# Rounds of Substitution in a Nanobody Against BepR

The target is BepR, an HTH-type transcriptional repressor from Mycobacteriaceae. No laboratory measurement stands behind this account: the structures and the effects on binding alike are computed predictions.

Target sequence: MPRALTREELQAQTREIVLVAAEKVFLQKGFHATTVAQIAAEAGRTQGSIYSNFESKDALCQQLLQIHYEGWLTQVALAVMAKESAADKLAIVETKWRVLSGETDWIGLTAEYLLAVRHDPEQAQLIRENVTGLQAGVKAVFAGQLEADGIAALEHPILDDAVAAIVATGMGLVVNHMLGLVEPDQSTSVFMQTLETWRDRLSSSP

Starting nanobody, numbered like the target sequentially along the chain: QVQLVETGGGLVQPGGSLRLSCTASGFTIKDYFMTWYRQAPGKQRELVAVIGPFEGPANYTDSVRGRFTISRDNTKNMVYLQMNSLKPEDTAVYYCNVLGSSSWGQGTQVTVSS

Backbone model:
């Protein structure tokens, strides 16, 4: 028999079980239609045990989205940085984009959550931190195109323009894909052209 | 001056543990992905672990997953790598960096030998 779990290990186990259950219920029903009672039932836990780990349904959903998207960003960072050439790095980005942009249930949940909490200053701050992480990831991919070193490259103003354009294009394309307004291959082609255009512009900057 | 200084390396037996520290100065790490890389003799430097900005999640290469833990303390401007169940193949110079930066510090030597 494995050793008995400590109190901290049991709470961590419960937290993980609740997150797995929350993922199922939120992706199936959406943010508004999901209740903590439904998540508790799916997890085989009480509502009280959920609230001992998460302050609210909003906080639970925020954590779920943060884990999912920052997990994607760190996975992409590992895969991209294993490659040496820019062409190979962009090939990884294209592959990851196809998967991420096709996660229409996650995109729908994200959109619903953002609208629901748009006036909550605590949640708004957490959203800004998540977007900063996305921006930092894009900066990391493109900073090597500049002749500046280290932190100076990552904070270069032309890189800020590239990041703003790439992030805005990506967000627009995933929404249009979810709504059936662009086909997956077209979405990928436009996204990759945007990245290549900015790579070229950054390479010609002083 | 922007600087990242790695400490905590040493000689350890297989199965042992070490905790590496990275102290950043000249900038704040809060908004950046922070990384640990390693370079074994005769090999290219490879990414080992990455942690997202703020209190973001971590990720690892398969060779260290479950044994290494990257963490950050944004108030102290520090990054850590807890290395458990060390193996001889973990022997390398370990470097801390900001993801996307081509500027490297001196690193810290980790040697795992019987």

## Round 1: F33→S

The substitution F33→S, in CDR1, is predicted to be deleterious, and the starting design remains the baseline. In that design, the binder's F33 lies against L73, T74, A136 and G137 on the target's helices. S33 keeps only a light contact with A136. The binder's D31 also loses T132, although P53 picks it up. A likely reason is size: serine is too small and too polar to replace the broad apolar surface of a phenylalanine ring.

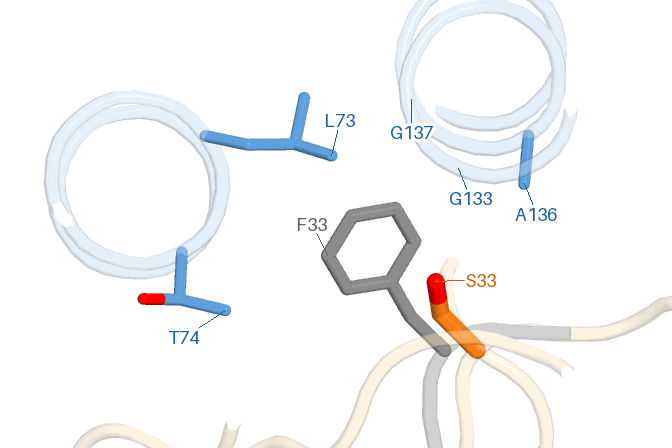
F33→S, with the old side chain in gray, the new one in orange and target residues L73, T74, G133, A136 and G137 in blue. Dashes in these pictures mark polar contacts in a single prediction; some don't hold up in repeat predictions, and the text doesn't count them.

## Round 2: L99→K

In CDR3, L99→K is predicted to be strongly deleterious, so the baseline does not change. L99 sits against M81 and A140 of the target, two apolar helical residues. With K99 the model settles on no reliable placement of the binder, so no new contacts can be read. The probable problem is charge, since lysine brings a positive group to a spot where leucine meets greasy side chains.

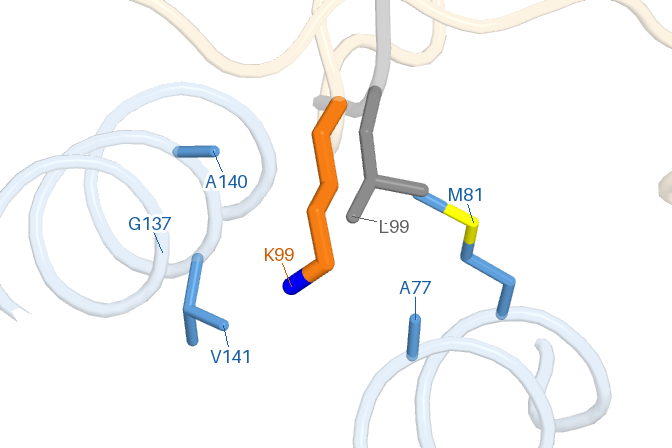
L99→K beside target residues A77, M81, G137, A140 and V141.

## Round 3: G56→K, N59→D and S103→D

Together, G56→K and N59→D in CDR2 and S103→D in CDR3 are predicted to be deleterious, and the baseline stands. Before the change, N59 hydrogen-bonds to the target's T74 and rests against T74 and L78; D59 keeps the packing but not the hydrogen bond. G56 lightly touches Q66 and E70, and S103 lightly touches D149 and G150, but neither replacement holds a steady contact.

The binder also shifts. V2 and F27 leave I151 and D31 leaves T132, while P53 and F54 gain contacts around Q66 and E70. One plausible contributor is repulsion between D103 and the target's D149, both acidic, but the three substitutions cannot be separated.

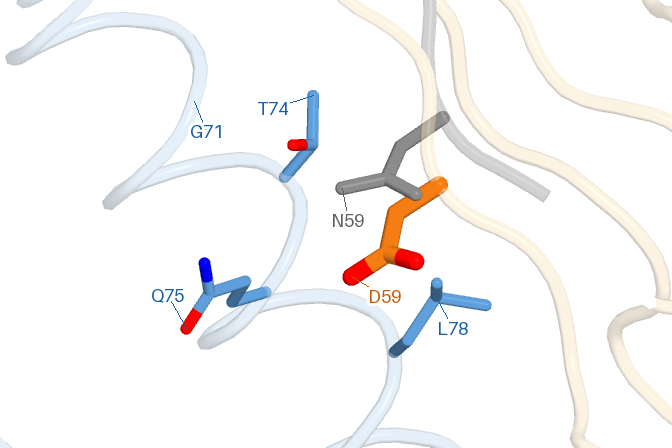
The N59→D position, with target residues G71, T74, Q75 and L78.

## Round 4: F54→V

F54→V, in CDR2, is predicted to be deleterious and is not carried forward. F54 spans E129 and T132 on the target, whereas V54 reaches only E129. Around it, F33 and V50 both lose their packing on T74, and P57 gains a contact there. The shorter valine probably covers less of the target than the phenylalanine ring, and it has no polar group with which to make up the difference.

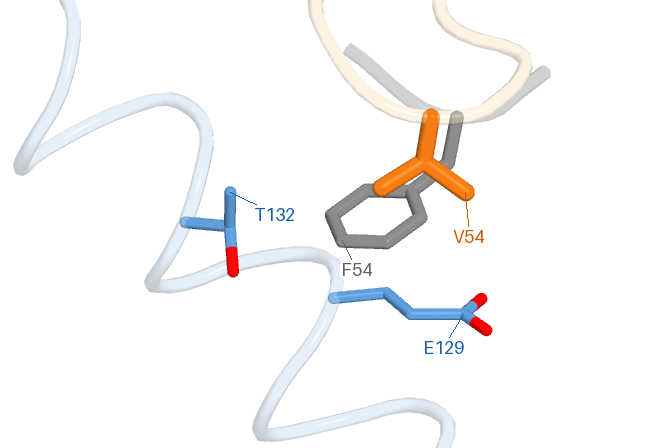
F54→V beside target residues E129 and T132.

## Round 5: F27→L, F33→N and F54→Y

The combination of F27→L and F33→N in CDR1 with F54→Y in CDR2 is predicted to be strongly deleterious, leaving the baseline as it was. F27 starts out against I151, and L27 has no steady contact. N33 touches E70, L73 and T74 only lightly, where F33 had packed firmly on L73, T74, A136 and G137. Y54 exchanges E129 and T132 for a slight contact with Q66.

The pose moves as well: V2 loses I151, Y32 loses L154 and D31 loses T132, against new contacts from P53, P57 and N59. Loss of apolar packing in CDR1 is a reasonable explanation, though the share of each substitution is unknown.

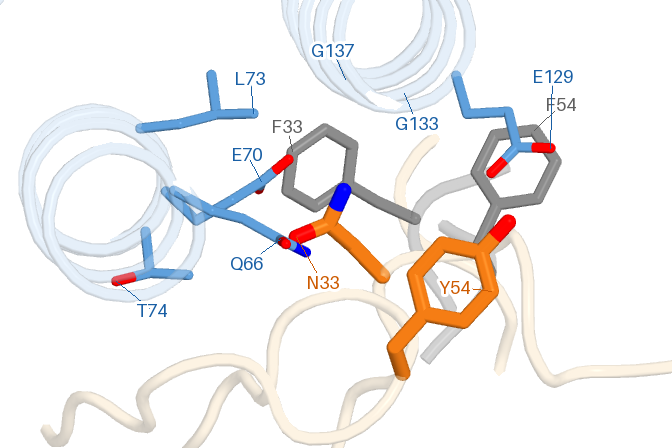
F33→N and F54→Y, with target residues Q66, E70, L73, T74, E129, G133 and G137.

## Round 6: F27→V

Made alone, F27→V in CDR1 is predicted to be deleterious, and the baseline is kept. F27 packs against the target's I151, a helical residue; V27 makes no steady contact with the target at all. D31 loses T132 too. Valine is apolar like phenylalanine but much smaller, so the likeliest cause is that it no longer reaches I151.

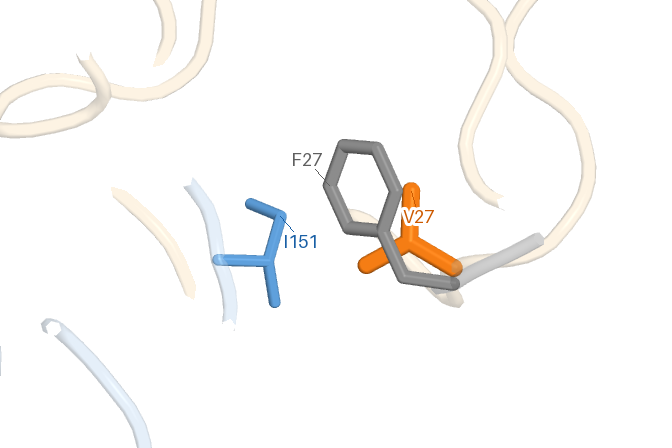
F27→V beside target residue I151.

## Round 7: A58→P

A58→P, in CDR2, is predicted to be beneficial and becomes part of the new baseline. The residue itself hardly meets the target: A58 brushes T74, and P58 has no steady contact. The differences lie nearby. F33 gains E70, while F54 gains Q66 and a hydrogen bond from its backbone to E70. In exchange, D31 loses T132, P53 loses G133 and P57 loses E70.

Proline restricts the backbone, so it may hold CDR2 in a more favorable shape. The contacts alone do not prove this.

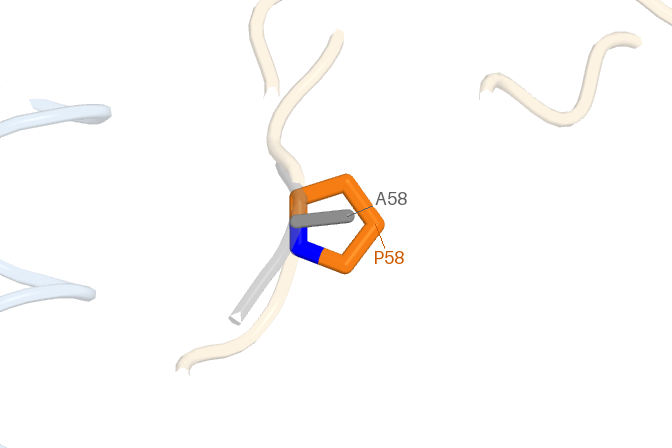
A58→P, where no target residue is close enough to be drawn.

## Round 8: S102→K

On the new baseline, S102→K in CDR3 is predicted to be neutral, and it is not adopted. S102 lightly touches the target's loop residues D149 and G150. K102 packs on D149 and hydrogen-bonds to it through its backbone, S103 adds a hydrogen bond to the same residue, and L99 gains packing on M81. A positive lysine is well matched to an acidic aspartate, yet the contacts do not explain why these gains bring no predicted improvement.

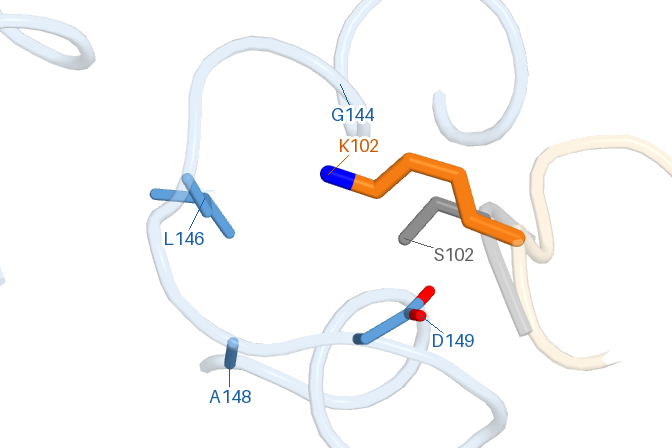
S102→K, with target residues G144, L146, A148 and D149.

## Round 9: F27→E, P57→M and S103→T

F27→E in CDR1, P57→M in CDR2 and S103→T in CDR3 are together predicted to be strongly deleterious, and the baseline is retained. E27 has no steady contact in place of F27's packing on I151. M57 does well by its own contacts, meeting Q66, I67 and E70 and adding a backbone hydrogen bond to E70, where P57 had met I67 and G71. T103 loses the light touch of S103 on D149 and G150.

Elsewhere, Y32 leaves I151 and F54 loses both Q66 and its backbone hydrogen bond to E70. A charged glutamate in place of an aromatic ring near I151 is a likely contributor, but the round does not isolate it.

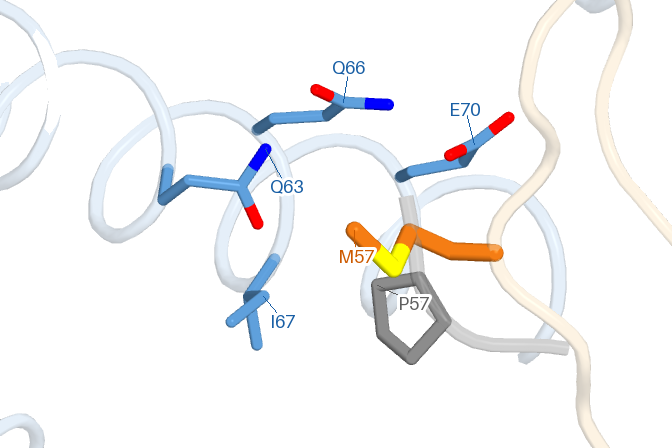
P57→M, the old binder laid onto the new pose, with target residues Q63, Q66, I67 and E70.

## Round 10: F54→T

The single CDR2 substitution F54→T is predicted to be neutral, so the baseline remains in place. Here F54 packs on Q66, E70 and G133 and has a backbone hydrogen bond to E70. T54 keeps Q66 and the backbone bond, gives up the other packing, and gains a side-chain hydrogen bond to E70. That polar contact with an acidic residue may offset the lost ring surface, a compensation not open to valine.

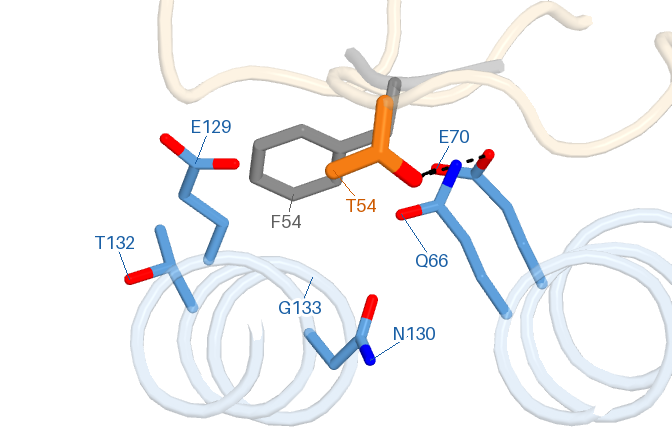
F54→T, with target residues Q66, E70, E129, N130, T132 and G133.

## Round 11: G100→R

G100→R, in CDR3, is predicted to be strongly deleterious and leaves the baseline untouched. G100 lies close to the target's A140, A143 and G144, making only light contact. With R100, the model finds no dependable placement for the binder. Arginine is long and charged where glycine has no side chain, so crowding against these small helical residues is a plausible cause.

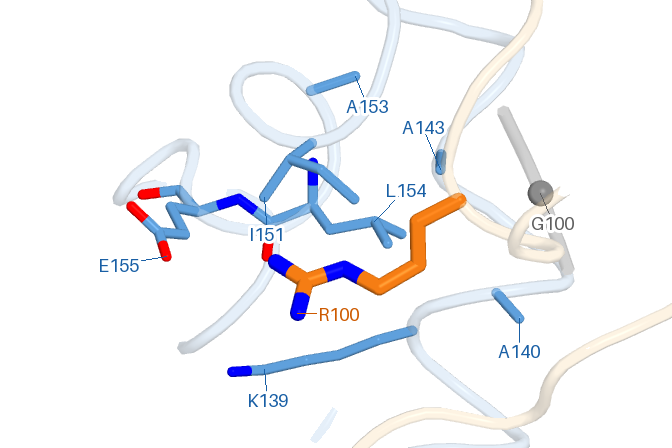
G100→R, the variant laid onto the earlier design's pose, with target residues K139, A140, A143, I151, A153, L154 and E155.

## Round 12: E55→I

E55→I, in CDR2, is predicted to be beneficial and is carried forward alongside P58. E55 forms a salt bridge with the target's R15 and a hydrogen bond to Q63. I55 gives up both, packing instead on Q63, Q66 and I67, with a backbone hydrogen bond to E70. S101 loses its contact with G150. The gain probably reflects apolar isoleucine meeting apolar I67, which would have to outweigh the lost salt bridge.

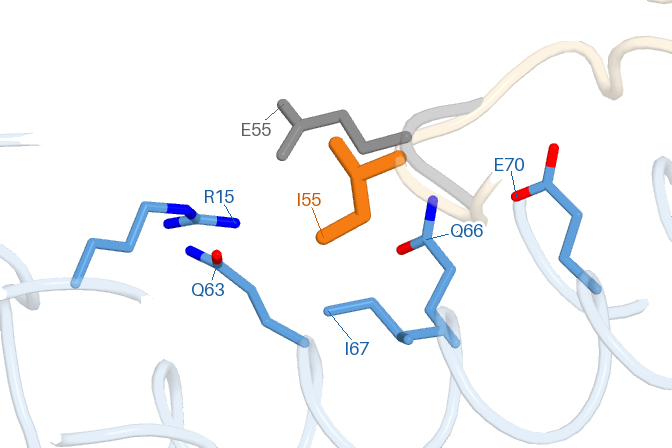
E55→I, with target residues R15, Q63, Q66, I67 and E70.

## Round 13: G52→N

In CDR2, G52→N is predicted to be strongly deleterious, and the baseline carries on without it. G52 sits near E70 and T74, touching them lightly. The model gives no trustworthy placement with N52, so its contacts remain unknown. Asparagine adds a side chain where there was none, and lack of room is the simplest inference.

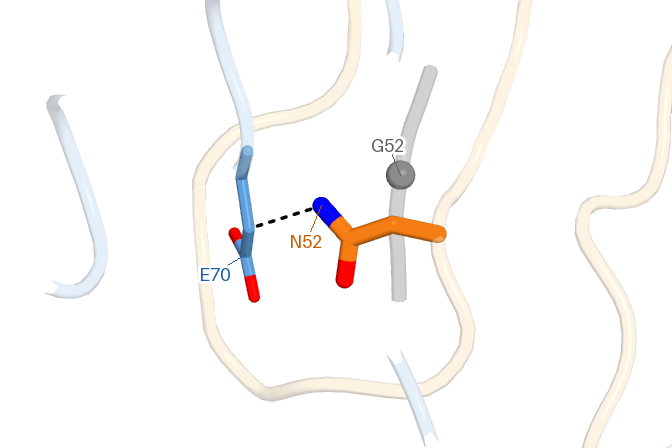
G52→N beside target residue E70.

## Round 14: F54→T, P57→V and S102→K

F54→T and P57→V in CDR2, combined with S102→K in CDR3, are predicted to be beneficial, and all three enter the baseline. T54 keeps Q66, E129, N130 and the backbone hydrogen bond to E70, adding a side-chain hydrogen bond to E70 while losing G133. V57 extends P57's contact with G71 to I67 and E70, with a backbone hydrogen bond to E70. K102 packs on D149 and bonds to it through its backbone, where S102 had no steady contact.

Nearby, Y32 gains L154, F33 trades E70 for A136, N59 gains a hydrogen bond to T74 and I55 loses Q63. F54→T and S102→K were each predicted neutral alone, but before E55→I was in place. V57's apolar contact with I67 may therefore matter, though P57→V is not tested by itself.

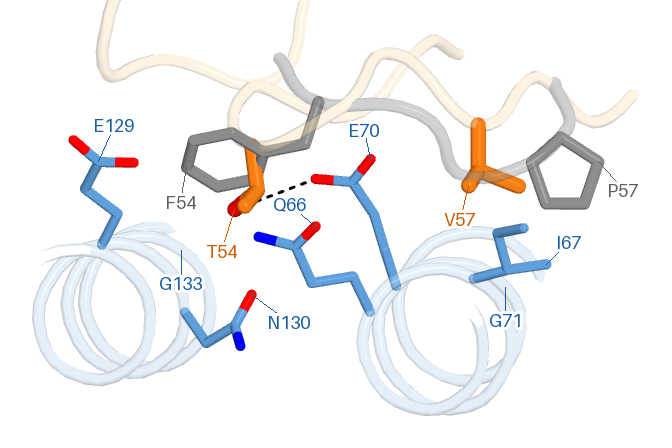
F54→T and P57→V, with target residues Q66, I67, E70, G71, E129, N130 and G133.

## Round 15: V57→L

V57→L, in CDR2, is predicted to be neutral, and the baseline keeps valine. L57 holds on to I67, E70 and the backbone hydrogen bond to E70, but drops G71. F33 gains G133, and L47 loses M81. Both side chains are apolar and of similar size, which fits the lack of a clear difference.

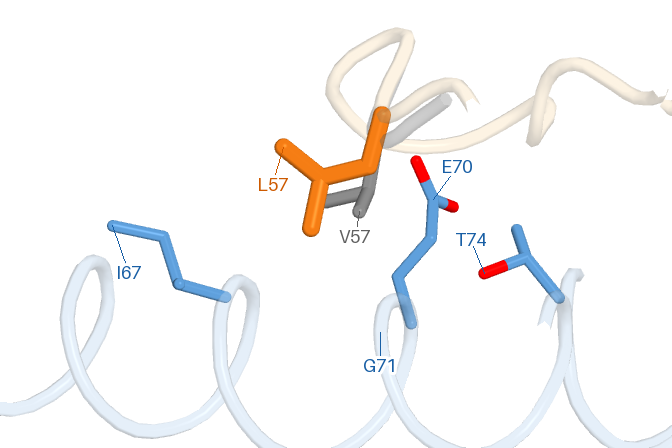
V57→L, with target residues I67, E70, G71 and T74.

## Round 16: G100→L

G100→L, in CDR3, is predicted to be deleterious, and it is left out of the baseline. G100 makes light contact with M81, A140, A143 and L154. L100 packs more fully, on M81, A140 and V141, but other contacts disappear: Y32 from I151, T54 from N130, and the hydrogen bond between Q44 and E84. Leucine is apolar and suits these neighbors, so its bulk is the more likely difficulty.

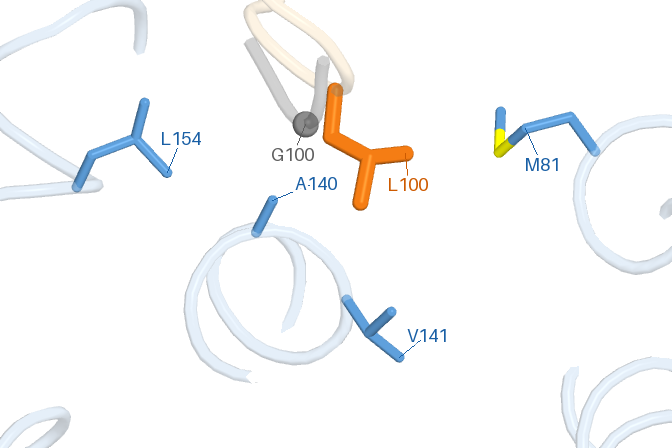
G100→L, with target residues M81, A140, V141 and L154.

## Round 17: L99→Y

The CDR3 substitution L99→Y is predicted to be deleterious, and the baseline stays put. L99 packs on A77, M81 and A140. Y99 keeps A77 and M81, adds V141 and G144, and gains side-chain hydrogen bonds to Q145 and the backbone of A77. F33 and K102 also gain contacts.

Against this, V2, F27 and Y32 all lose I151. The larger tyrosine may fit locally only at the expense of that shared apolar contact.

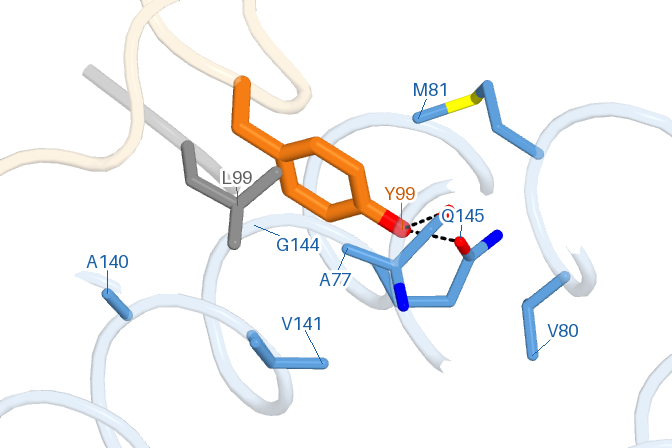
L99→Y, with target residues A77, V80, M81, A140, V141, G144 and Q145.

## Round 18: G100→R

On the current baseline, G100→R in CDR3 is predicted to be strongly deleterious, and the baseline is unchanged. This time the binder can be placed. R100 packs on A140 and L154, and P53 gains E70 and G133, yet V2, F27 and Y32 all come away from I151. A long, charged side chain among mostly apolar residues is a poor match, consistent with the earlier arginine result.

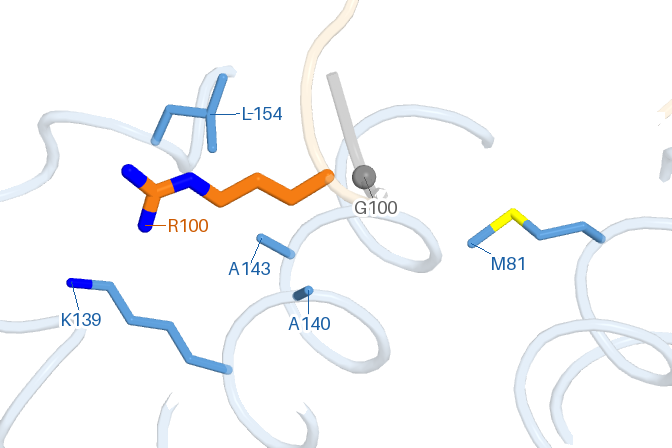
G100→R, with target residues M81, K139, A140, A143 and L154.

## The final design

The overall best is the baseline set in round 14, which carries F54→T, E55→I, P57→V, A58→P and S102→K. Relative to the starting design, the five together are predicted to be strongly beneficial.

Final nanobody: QVQLVETGGGLVQPGGSLRLSCTASGFTIKDYFMTWYRQAPGKQRELVAVIGPTIGVPNYTDSVRGRFTISRDNTKNMVYLQMNSLKPEDTAVYYCNVLGSKSWGQGTQVTVSS

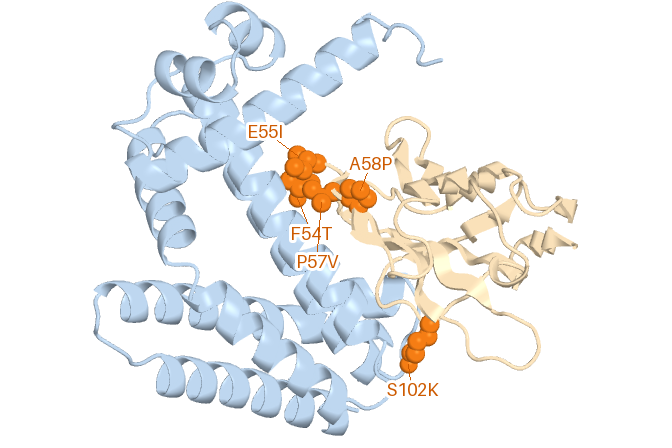
The whole final complex, with the target in pale blue, the binder in pale orange and the side chains that differ from the start as orange spheres.

## What this target wants from a binder

The predictions favor an apolar anchor on I151, shared by V2, F27 and Y32. Position 27 favors phenylalanine: valine alone is deleterious, and leucine and glutamate appear only in unfavorable combinations. Position 33 also favors phenylalanine, against L73, T74, A136 and G137. Serine is worse there, and asparagine is tested only in company.

In CDR3, position 99 favors leucine, near A77, M81 and A140. A charged lysine is strongly disfavored, and tyrosine is disfavored despite its added hydrogen bonds. Position 100 favors glycine, as leucine and arginine are both predicted to be harmful. Glycine is likewise favored at position 52, where only asparagine is tested.

Around Q66, I67 and E70, CDR2 does best with a mixture. Isoleucine at 55 is favored over glutamate, and an apolar valine or leucine serves equally well at 57. Threonine at 54 can hydrogen-bond to E70 and is at least tolerated, while valine is unfavorable in the original setting. Proline at 58 helps without touching the target. N59, which hydrogen-bonds to T74, is best left alone, though aspartate is tested there only in combination.

Near the loop residue D149, lysine at 102 is acceptable and forms part of the best combination, but its own benefit is unproven. Serine at 103 is the cautious choice, since aspartate and threonine occur only in unfavorable groups. Overall, the predictions advise keeping the apolar anchors, leaving the tight glycines bare and keeping charge away from the greasy surface around M81 and A140.